Mutations on a Minibinder Against a Cupin Domain Protein

The target is a cupin domain protein from Acidithrix, and the binder is a 71-residue minibinder.

Target sequence: MKIVELGETFPIRPERYSGDVAIQALRVSPNPADGDILHVQYEPNCVTNWHRHPGGQFIYILSESAIIGVEGEEPTHVKKGSLVVVTPGERHWHGATVNDPAEILTFTFGITKWEDASITK

Starting binder, the first baseline: MKDIDKMTLEEKVEYAYKEGEKLAKKYLNGEIKTLKDIKEVYSFFKRHGPGNEAYEFKEAVFEVFDEHEKQ

The two are predicted to dock like this:
Amino acid sequence: MKIVELGETFPIRPERYSGDVAIQALRVSPNPADGDILHVQYEPNCVTNWHRHPGGQFIYILSESAIIGVEGEEPTHVKKGSLVVVTPGERHWHGATVNDPAEILTFTFGITKWEDASITK
Amino acid sequence: MKDIDKMTLEEKVEYAYKEGEKLAKKYLNGEIKTLKDIKEVYSFFKRHGPGNEAYEFKEAVFEVFDEHEKQ
Repeated sequence: MKIVELGETFPIRPERYSGDVAIQALRVSPNPADGDILHVQYEPNCVTNWHRHPGGQFIYILSESAIIGVEGEEPTHVKKGSLVVVTPGERHWHGATVNDPAEILTFTFGITKWEDASITK
Repeated sequence: MKDIDKMTLEEKVEYAYKEGEKLAKKYLNGEIKTLKDIKEVYSFFKRHGPGNEAYEFKEAVFEVFDEHEKQ
């Protein structure tokens, strides 16, 4: 049994986000198919660029609110305790609403395929 | 390896990404014959820092391998 405590870490690849983000990789597997676990804190109005996960992703909402976008759909507001299931290859983004920060725990499978374009460009 | 004790966390993460990219390319061009050297560097980042360096190192290695497979 291994216990990983939440520490203080700083952004991974800040060009992938529209604002300030704090990320800690809580679990890193040498094989991408075994999944990684990240803790992510978004400042208000901060969202990811468009991206895809070849093995899908689970996103558990820790903050009072967050926002999720999927290609071809209107953005969805989610609340604390929601589990978002992103299917393999599904083009999506996530982050904080305009006025509130977001905090999420992600379970990501496969190497993420990031786009250079933000959702507003 | 570079003296990482003098780097900020952001600098260490970028360094780990560039090392992963470099080693993956050396493996693909035959300069490194097995994955052992790459796995040893992954283990170093895993032991000597927060998980972010190991995460970025792994991401870089597999991004290079994935790009090579498209060719």

None of these binders has been made or tested; every structure and every effect on binding described here is a computed prediction.

The first mutant changes two neighbors in binder helix 3, Lys58 to Arg and Glu59 to Lys. How does it compare with the baseline? The pair is predicted to be deleterious, so the baseline stays. In the baseline, Lys58 hydrogen-bonds to the backbone of target Ser29 and forms a salt bridge with target Asp36, while Glu59 pairs with target Arg16. Neither new side chain is placed with confidence, so the contacts cannot settle the cause. One plausible factor is repulsion between Lys59 and the like-charged Arg16.

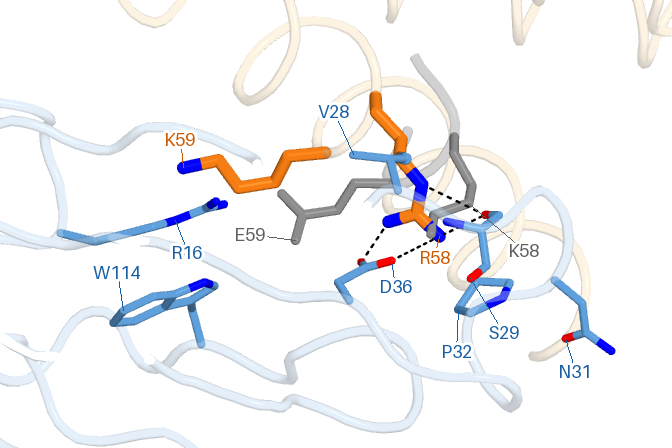
Close-up of Lys58 to Arg and Glu59 to Lys near target residues Arg16, Ser29 and Asp36, with the old side chains gray, the new ones orange and the target blue. Dashes in these pictures mark polar contacts in a single prediction; the text follows the consensus of the predictions, so the two can differ.

Suppose instead that Glu59 becomes Trp and, further along helix 3, Asp66 becomes Ser. Does binding gain or lose? Predicted affinity is lower, and the baseline is kept. Glu59 starts in a salt bridge with target Arg16, and Asp66 in one with target Lys113. The model is unsure where Trp59 and Ser66 sit, but neither can carry the negative charge that those partners appear to favor.

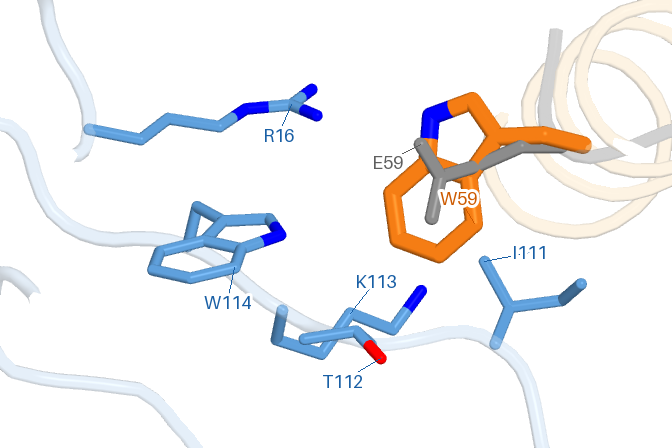
Close-up of Glu59 to Trp near target residues Arg16, Ile111 and Lys113.

What if the polar and nonpolar characters of two helix 3 positions are exchanged, with Lys58 to Leu and Phe62 to Glu? This mutant is less likely to bind, by the model, and is not carried forward. Lys58 serves Ser29 and Asp36 of the target, whereas Phe62 rests against target Pro32 and Ile111. The new poses are uncertain. Still, Leu cannot pair with Asp36, and a charged Glu is probably a poor neighbor for Pro32 and Ile111.

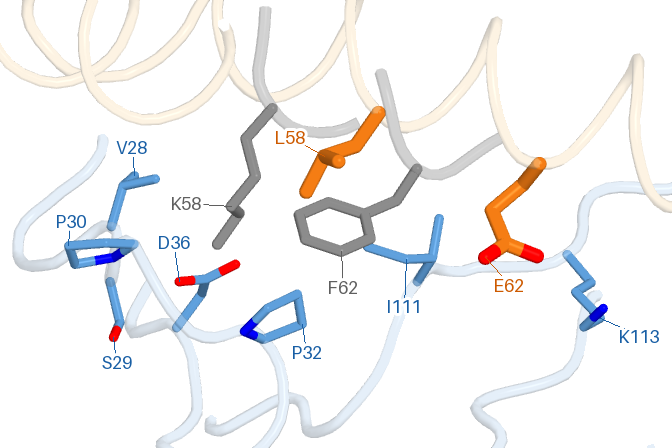
Close-up of Lys58 to Leu and Phe62 to Glu near target residues Asp36, Pro32 and Ile111.

Next, Asn52 to Ala and Tyr55 to Phe, both in helix 3, trim polar groups from the middle of the interface. What does that cost? The pair is predicted to be neutral, and the baseline does not change. Ala52 loses the hydrogen bonds that Asn52 makes to the backbone of target Ile23 and Ala25, and now touches Phe10. Phe55 gives up Ile12 but keeps Val28, Asp36 and Leu38 and adds Phe10. The retained aromatic packing may offset the lost hydrogen bonds.

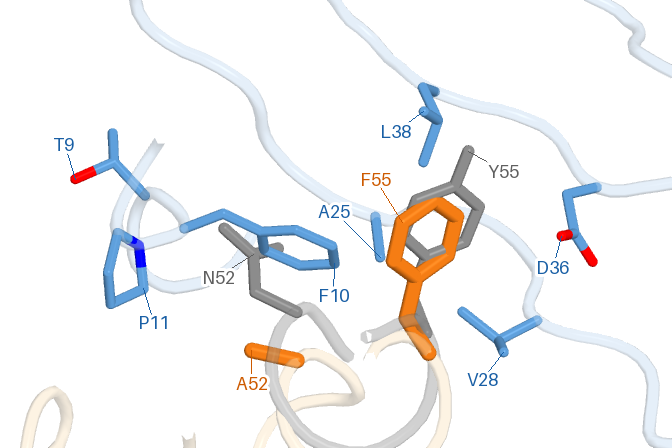
Close-up of Asn52 to Ala and Tyr55 to Phe near target residues Phe10, Ala25, Val28 and Leu38.

The next mutant combines Lys12 to Arg in helix 1 with Tyr42 to Phe in helix 2. Which way does affinity move? It is predicted to rise, and this mutant becomes the baseline. Residue 12 has no lasting contact with the target before or after. Tyr42 hydrogen-bonds to the backbone of target Val28 and lies against Val28 and Pro30; Phe42 drops that bond but covers Val28, Ser29 and Pro30. A fully nonpolar ring may suit Val28 and Pro30 better, though the two mutations are not separated.

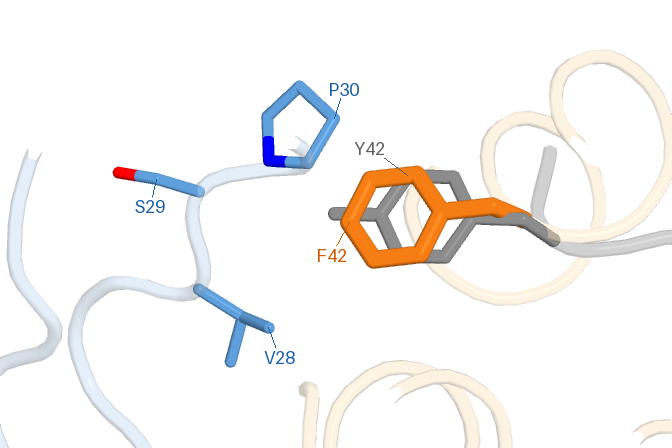
Close-up of Tyr42 to Phe near target residues Val28, Ser29 and Pro30.

Now take Leu9 to Pro in helix 1 together with Glu59 to Gln in helix 3. Is the result better or worse? The pair is predicted to be strongly beneficial, and it sets a new baseline. Leu9 touches target Glu8 and Phe10; Pro9 sits against Pro11. Glu59 gives up salt bridges with Arg13 and Arg16, and Gln59 hydrogen-bonds to the backbone of Thr112 instead. Elsewhere, binder Glu14 pairs with Arg13, and Asn52 gains hydrogen bonds to the backbone of Phe10 and Pro11. Those new polar contacts may outweigh the lost salt bridges, but neither mutation can be credited alone.

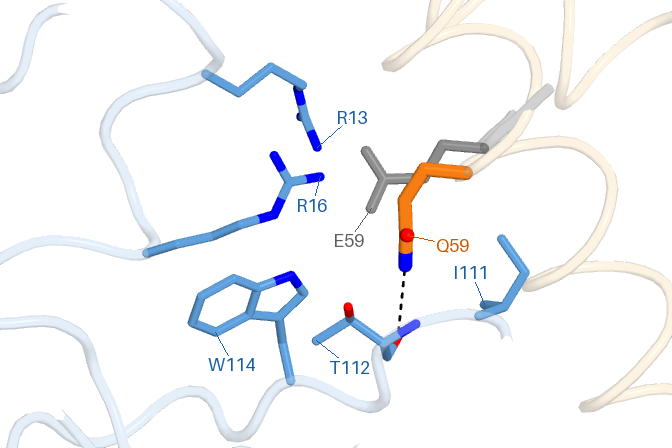
Close-up of Glu59 to Gln near target residues Arg13, Arg16 and Thr112.

Can the baseline accept Phe42 to Tyr, a return to the starting residue, along with Asn52 to Ser? The mutant is expected to reduce affinity greatly, so it is dropped. Tyr42 keeps target Pro30 but loses Val28. Asn52 had been hydrogen-bonding to the backbone of Phe10, Pro11 and Ile23; Ser52 only touches Phe10. Serine's shorter side chain probably reaches fewer of these partners. Binder Tyr17 also comes away from target Arg13.

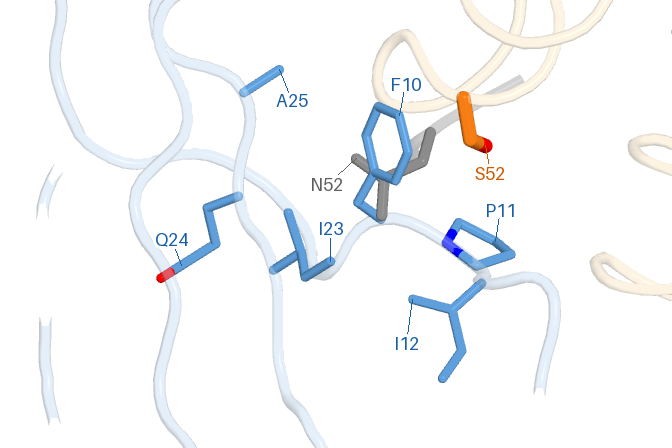
Close-up of Asn52 to Ser near target residues Phe10, Pro11 and Ile23.

Consider two charge changes: Lys46 to Glu in helix 2 and Glu56 to His in helix 3. What should the reader expect? Predicted affinity is much lower, and the baseline holds. Lys46 hydrogen-bonds to the backbone of target Val28, but Glu46 has only slight contact there. Glu56 lies against target Arg13, bonds to its backbone and forms a salt bridge with Arg16; His56 merely grazes Pro11. The loss of negative charge beside two arginines is a likely contributor.

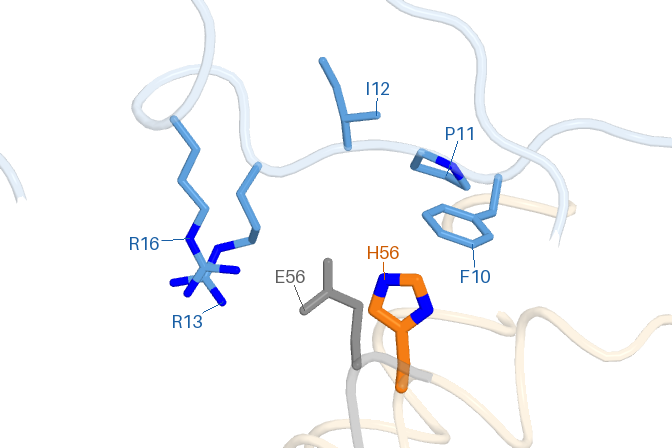
Close-up of Glu56 to His near target residues Pro11, Arg13 and Arg16.

A gentler pair in helix 3 follows, Phe62 to Leu and Glu63 to Asp. Do such similar residues behave alike? They do not: the mutant is predicted to be deleterious, and it is set aside. Leu62 still meets target Pro32 and Ile111, and Asp63 even gains a salt bridge with Arg16. However, Glu56 loses its own salt bridge with Arg16, and Lys58 leaves Pro30 and Ile111 for Ser29 and Pro32. Leucine may simply offer less surface than the aromatic ring.

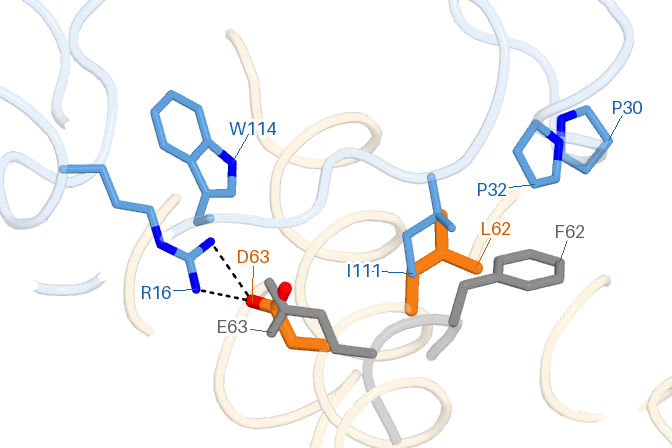
Close-up of Phe62 to Leu and Glu63 to Asp near target residues Arg16, Pro32 and Ile111.

What happens when helix 3 takes a large residue at Ala54 to Tyr and a nonpolar one at Gln59 to Val? By the model, this mutant is far less likely to bind, and the baseline remains. Ala54 has only a light touch on target Val28, while Tyr54 presses firmly against it. Phe42 then loses both Val28 and Pro30, perhaps because the bulky Tyr takes its space. Val59 also lacks Gln59's hydrogen bond to the backbone of Thr112.

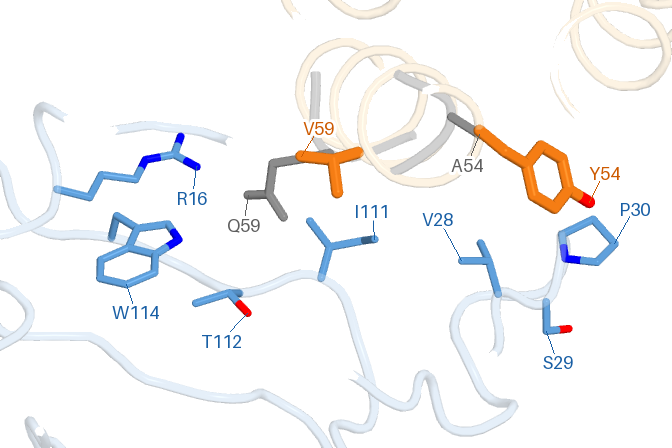
Close-up of Ala54 to Tyr and Gln59 to Val near target residues Val28, Pro30, Ile111 and Thr112.

Two aromatic positions change next, with Phe42 to Ile in helix 2 and Phe62 to Tyr in helix 3. Is nonpolar, or aromatic, enough? Apparently not, since the pair is predicted to be strongly deleterious; the baseline is retained. Ile42 holds target Pro30 but loses Val28, possibly because it offers no broad ring. Tyr62 keeps the same neighbors as Phe62, Pro32 and Ile111, so its part in the drop is unclear. Asn52 also loses its hydrogen bond to the backbone of Pro11, though it gains one to Ala25.

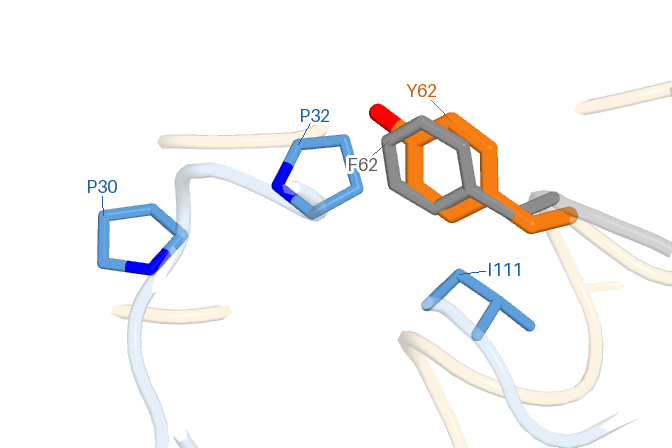
Close-up of Phe62 to Tyr near target residues Pro30, Pro32 and Ile111.

The following mutant pairs Glu10 to Lys in helix 1 with Pro50 to Ser in the loop before helix 3. Where does it land? It is predicted to be beneficial and becomes the baseline. Glu10 leaves target Pro11, and Lys10 finds no lasting partner. Pro50 hardly meets the target, but Ser50 touches Phe10 and its own backbone hydrogen-bonds to Gln24, something a proline backbone is less able to do. Arg12 now forms a salt bridge with Glu8, and Val13 and Asn52 reach Phe10. Some contacts are lost, including Lys46's bond to Val28, and the two mutations remain unseparated.

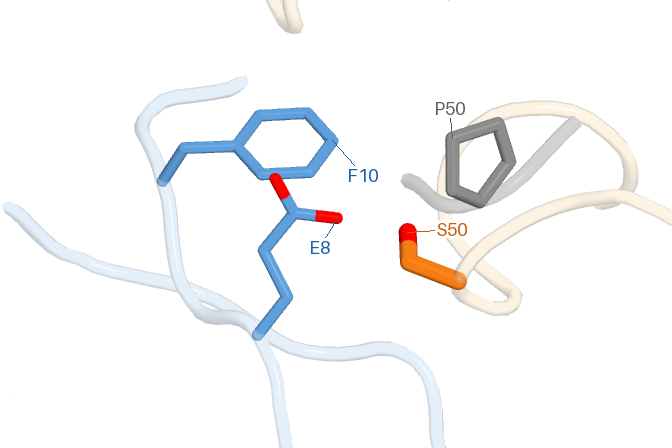
Close-up of Pro50 to Ser near target residues Glu8 and Phe10.

Would a larger loop residue do as well, in Ser50 to His, when combined with Glu63 to Lys in helix 3? The answer is no: predicted affinity falls sharply, and the baseline stands. His50 keeps the backbone hydrogen bond to target Gln24 but loses Phe10. Lys63 makes no lasting contact, though its positive charge may be unwelcome on a helix that faces Arg13 and Arg16. Lys58 also loses Val28, and Gln59 loses Ile111.

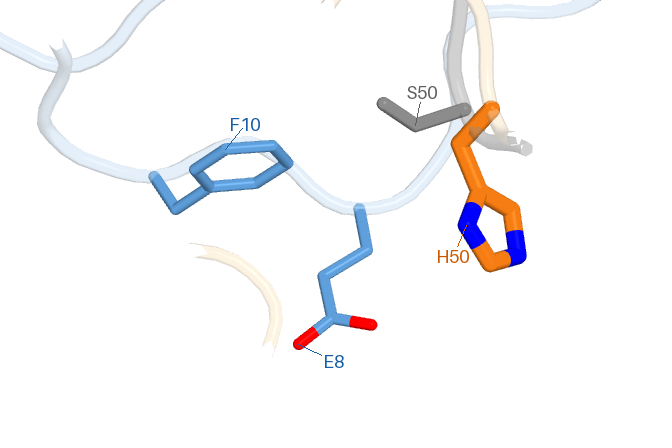
Close-up of Ser50 to His near target residues Glu8 and Phe10.

How much ring does helix 3 need? A mutant with Tyr55 to Val and Phe62 to Met puts the question. The model expects it to reduce affinity greatly, and it goes no further. Tyr55 spans target Ile12, Ala25, Val28, Asp36 and Leu38, of which Val55 keeps only Val28. Met62 holds Ile111 but not Pro32. Valine is probably too small to cover the surface that Tyr55 covers.

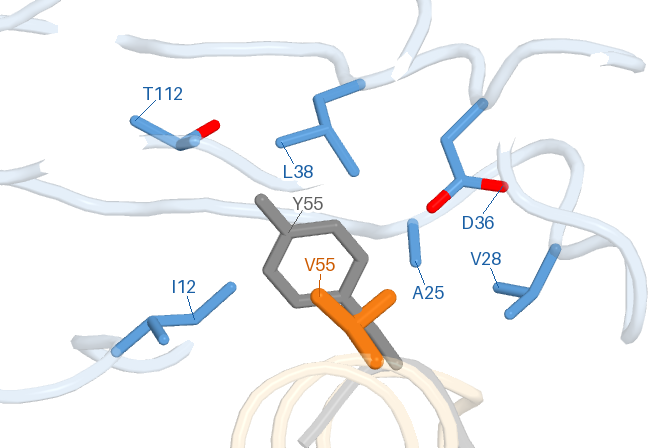
Close-up of Tyr55 to Val near target residues Ile12, Ala25, Val28, Asp36 and Leu38.

Another mutant joins Arg12 to Gln in helix 1 with Phe62 to Trp in helix 3. Does a bigger ring help? The combination is predicted to be strongly deleterious, leaving the baseline in place. Gln12 has no charge to pair with target Glu8, so that salt bridge disappears. Trp62 still meets Pro32 and Ile111, and its contacts alone do not explain a loss. Ser50 also parts from Phe10, and Lys58 from Val28.

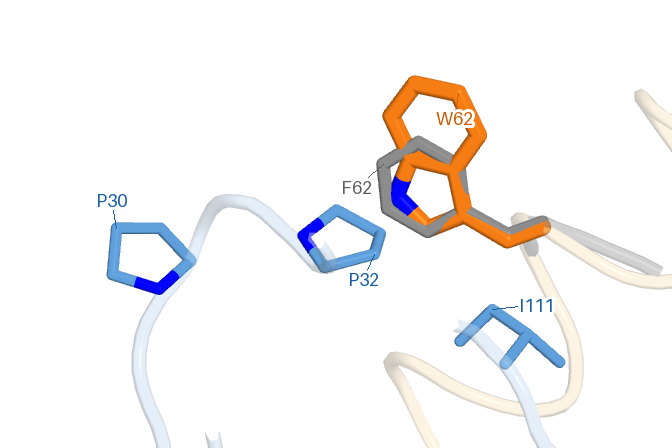
Close-up of Phe62 to Trp near target residues Pro30, Pro32 and Ile111.

Phe42 to Tyr and Asn52 to Ser now return as a pair, on a baseline that carries Lys10 and Ser50. Does the new background change the answer? Again the predicted affinity is far lower, and the baseline is unchanged. Tyr42 keeps target Pro30 but loses Val28 and Ser29. Ser52 retains a hydrogen bond to the backbone of Ala25, but not the one to Ile23, nor the contacts with Phe10 and Ile12. As before, the shorter side chain likely reaches less. Ser50 loses both Phe10 and Gln24.

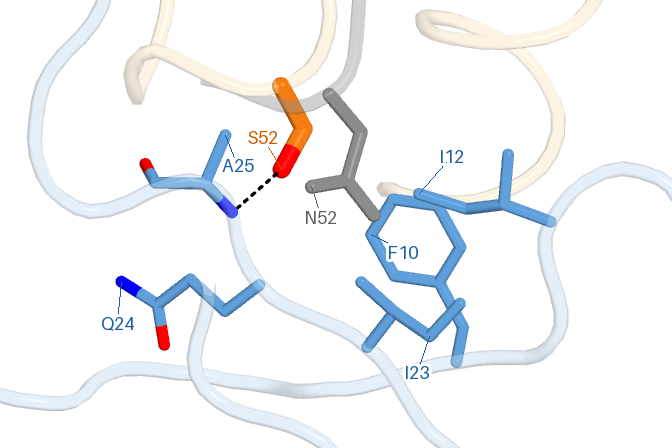
Close-up of Asn52 to Ser near target residues Phe10, Ile12, Ile23 and Ala25.

What follows from Pro9 to Ile in helix 1 and Glu56 to Tyr in helix 3? A large predicted loss of affinity follows, and the mutant is discarded. Ile9 shifts from target Phe10 to Glu8. Tyr56 stays against Ile12 but cannot form Glu56's salt bridge with Arg13, a likely part of the cost. Arg12 also loses Glu8, while Ser50 and Asn52 lose Phe10. New contacts from Lys10, Val13 and Tyr17 do not make up the difference.

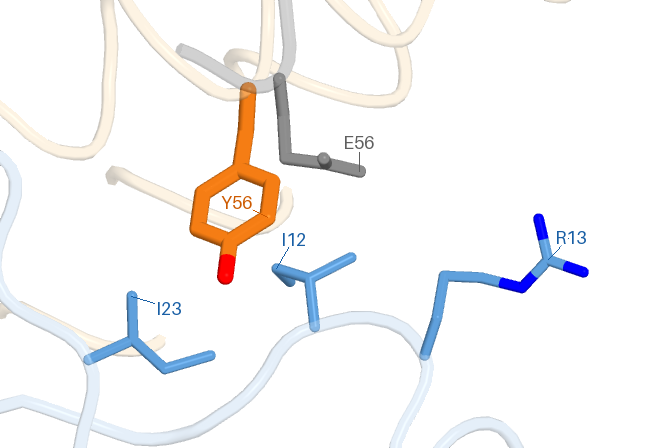
Close-up of Glu56 to Tyr near target residues Ile12 and Arg13.

Pro9 to Ile appears once more, this time with Glu63 to Met in helix 3. Is it tolerated in this company? It is predicted to be deleterious, and the baseline survives. Ile9 touches both target Glu8 and Phe10, and Met63, like Glu63, only brushes Ile111. The contacts at the changed positions therefore do not explain the result. The visible losses lie nearby: Ser50 gives up Phe10 and its backbone bond to Gln24, and Asn52 gives up Phe10.

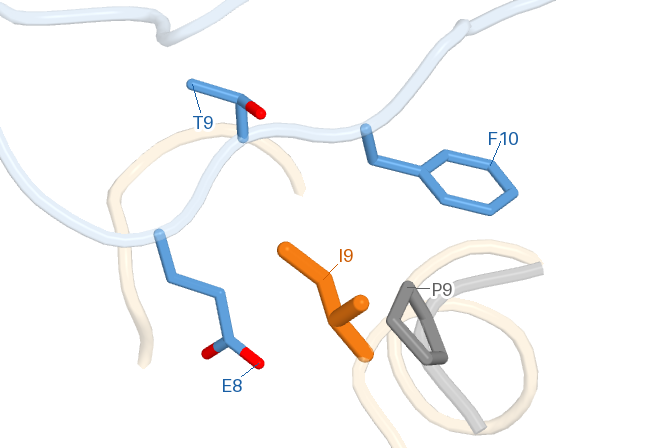
Close-up of Pro9 to Ile near target residues Glu8, Thr9 and Phe10.

Finally, two acids in helix 3 become nonpolar, Glu53 to Leu and Glu56 to Val. Can the interface spare them? The model says not: the pair is predicted to be strongly deleterious, and the baseline stays. Glu53 has only a faint contact with target Phe10, and Leu53 has none. Glu56 touches Ile12 and forms a salt bridge with Arg13, whereas Val56, with no charge to offer, keeps neither. Pro9 and Ser50 lose Phe10, and Arg12 loses Glu8.

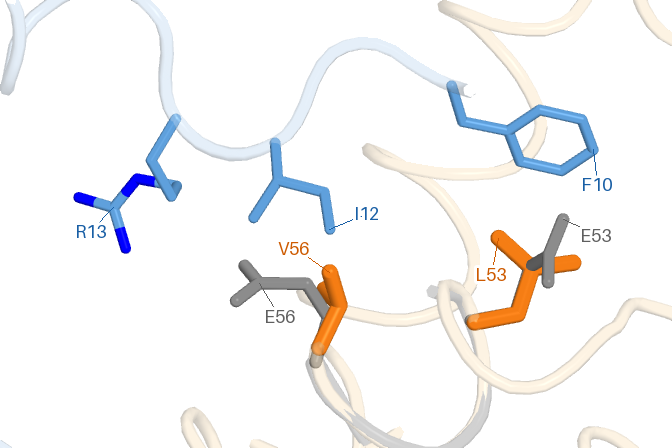
Close-up of Glu53 to Leu and Glu56 to Val near target residues Phe10, Ile12 and Arg13.

The best design overall is therefore the mutant that introduced Lys10 and Ser50. It differs from the start by Leu9 to Pro, Glu10 to Lys, Lys12 to Arg, Tyr42 to Phe, Pro50 to Ser and Glu59 to Gln, and its predicted affinity is much higher than that of the starting design.

Final binder: MKDIDKMTPKERVEYAYKEGEKLAKKYLNGEIKTLKDIKEVFSFFKRHGSGNEAYEFKQAVFEVFDEHEKQ

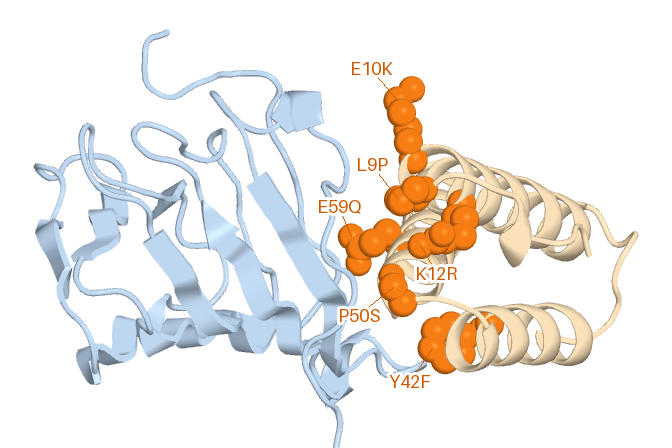
The whole final complex, with the target pale blue, the binder pale orange and the side chains that differ from the start shown as orange spheres.

What does this target want from a binder? Most mutations came in pairs, so these lessons are tendencies that the predictions favor, not isolated effects. Against target Val28 and Pro30, they favor Phe at binder position 42 over Tyr or Ile. At 55, a broad aromatic ring suits the patch from Ile12 to Leu38: Phe in place of Tyr came out neutral, Val far worse. At 62, beside Pro32 and Ile111, Phe outlasted Glu, Leu, Tyr, Met and Trp, even where the contacts looked unchanged.

Charge matters around these patches. The predictions favor an acid at 56 near Arg13 and Arg16, and His, Tyr and Val there all accompanied large losses. Keeping Glu63, Asp66 opposite Lys113, and Lys58 opposite Asp36 is also favored; even Arg at 58 did not help. Position 59 is different, since Gln did well there while Lys, Trp and Val did not. Arg12 can pair with Glu8.

Near Phe10, Pro9 and a small Ser50 are favored over Ile9 and His50. Asn52 makes useful-looking hydrogen bonds, yet its importance is uncertain: Ala was neutral in the starting design, and Ser fell only alongside Tyr42. Things to avoid are a bulky residue at 54, added positive charge near Arg13 and Arg16, and trading a broad ring for a small side chain. A single hydrogen bond is a weak guide: Lys46's bond to Val28 is absent from the best design and present in several worse ones.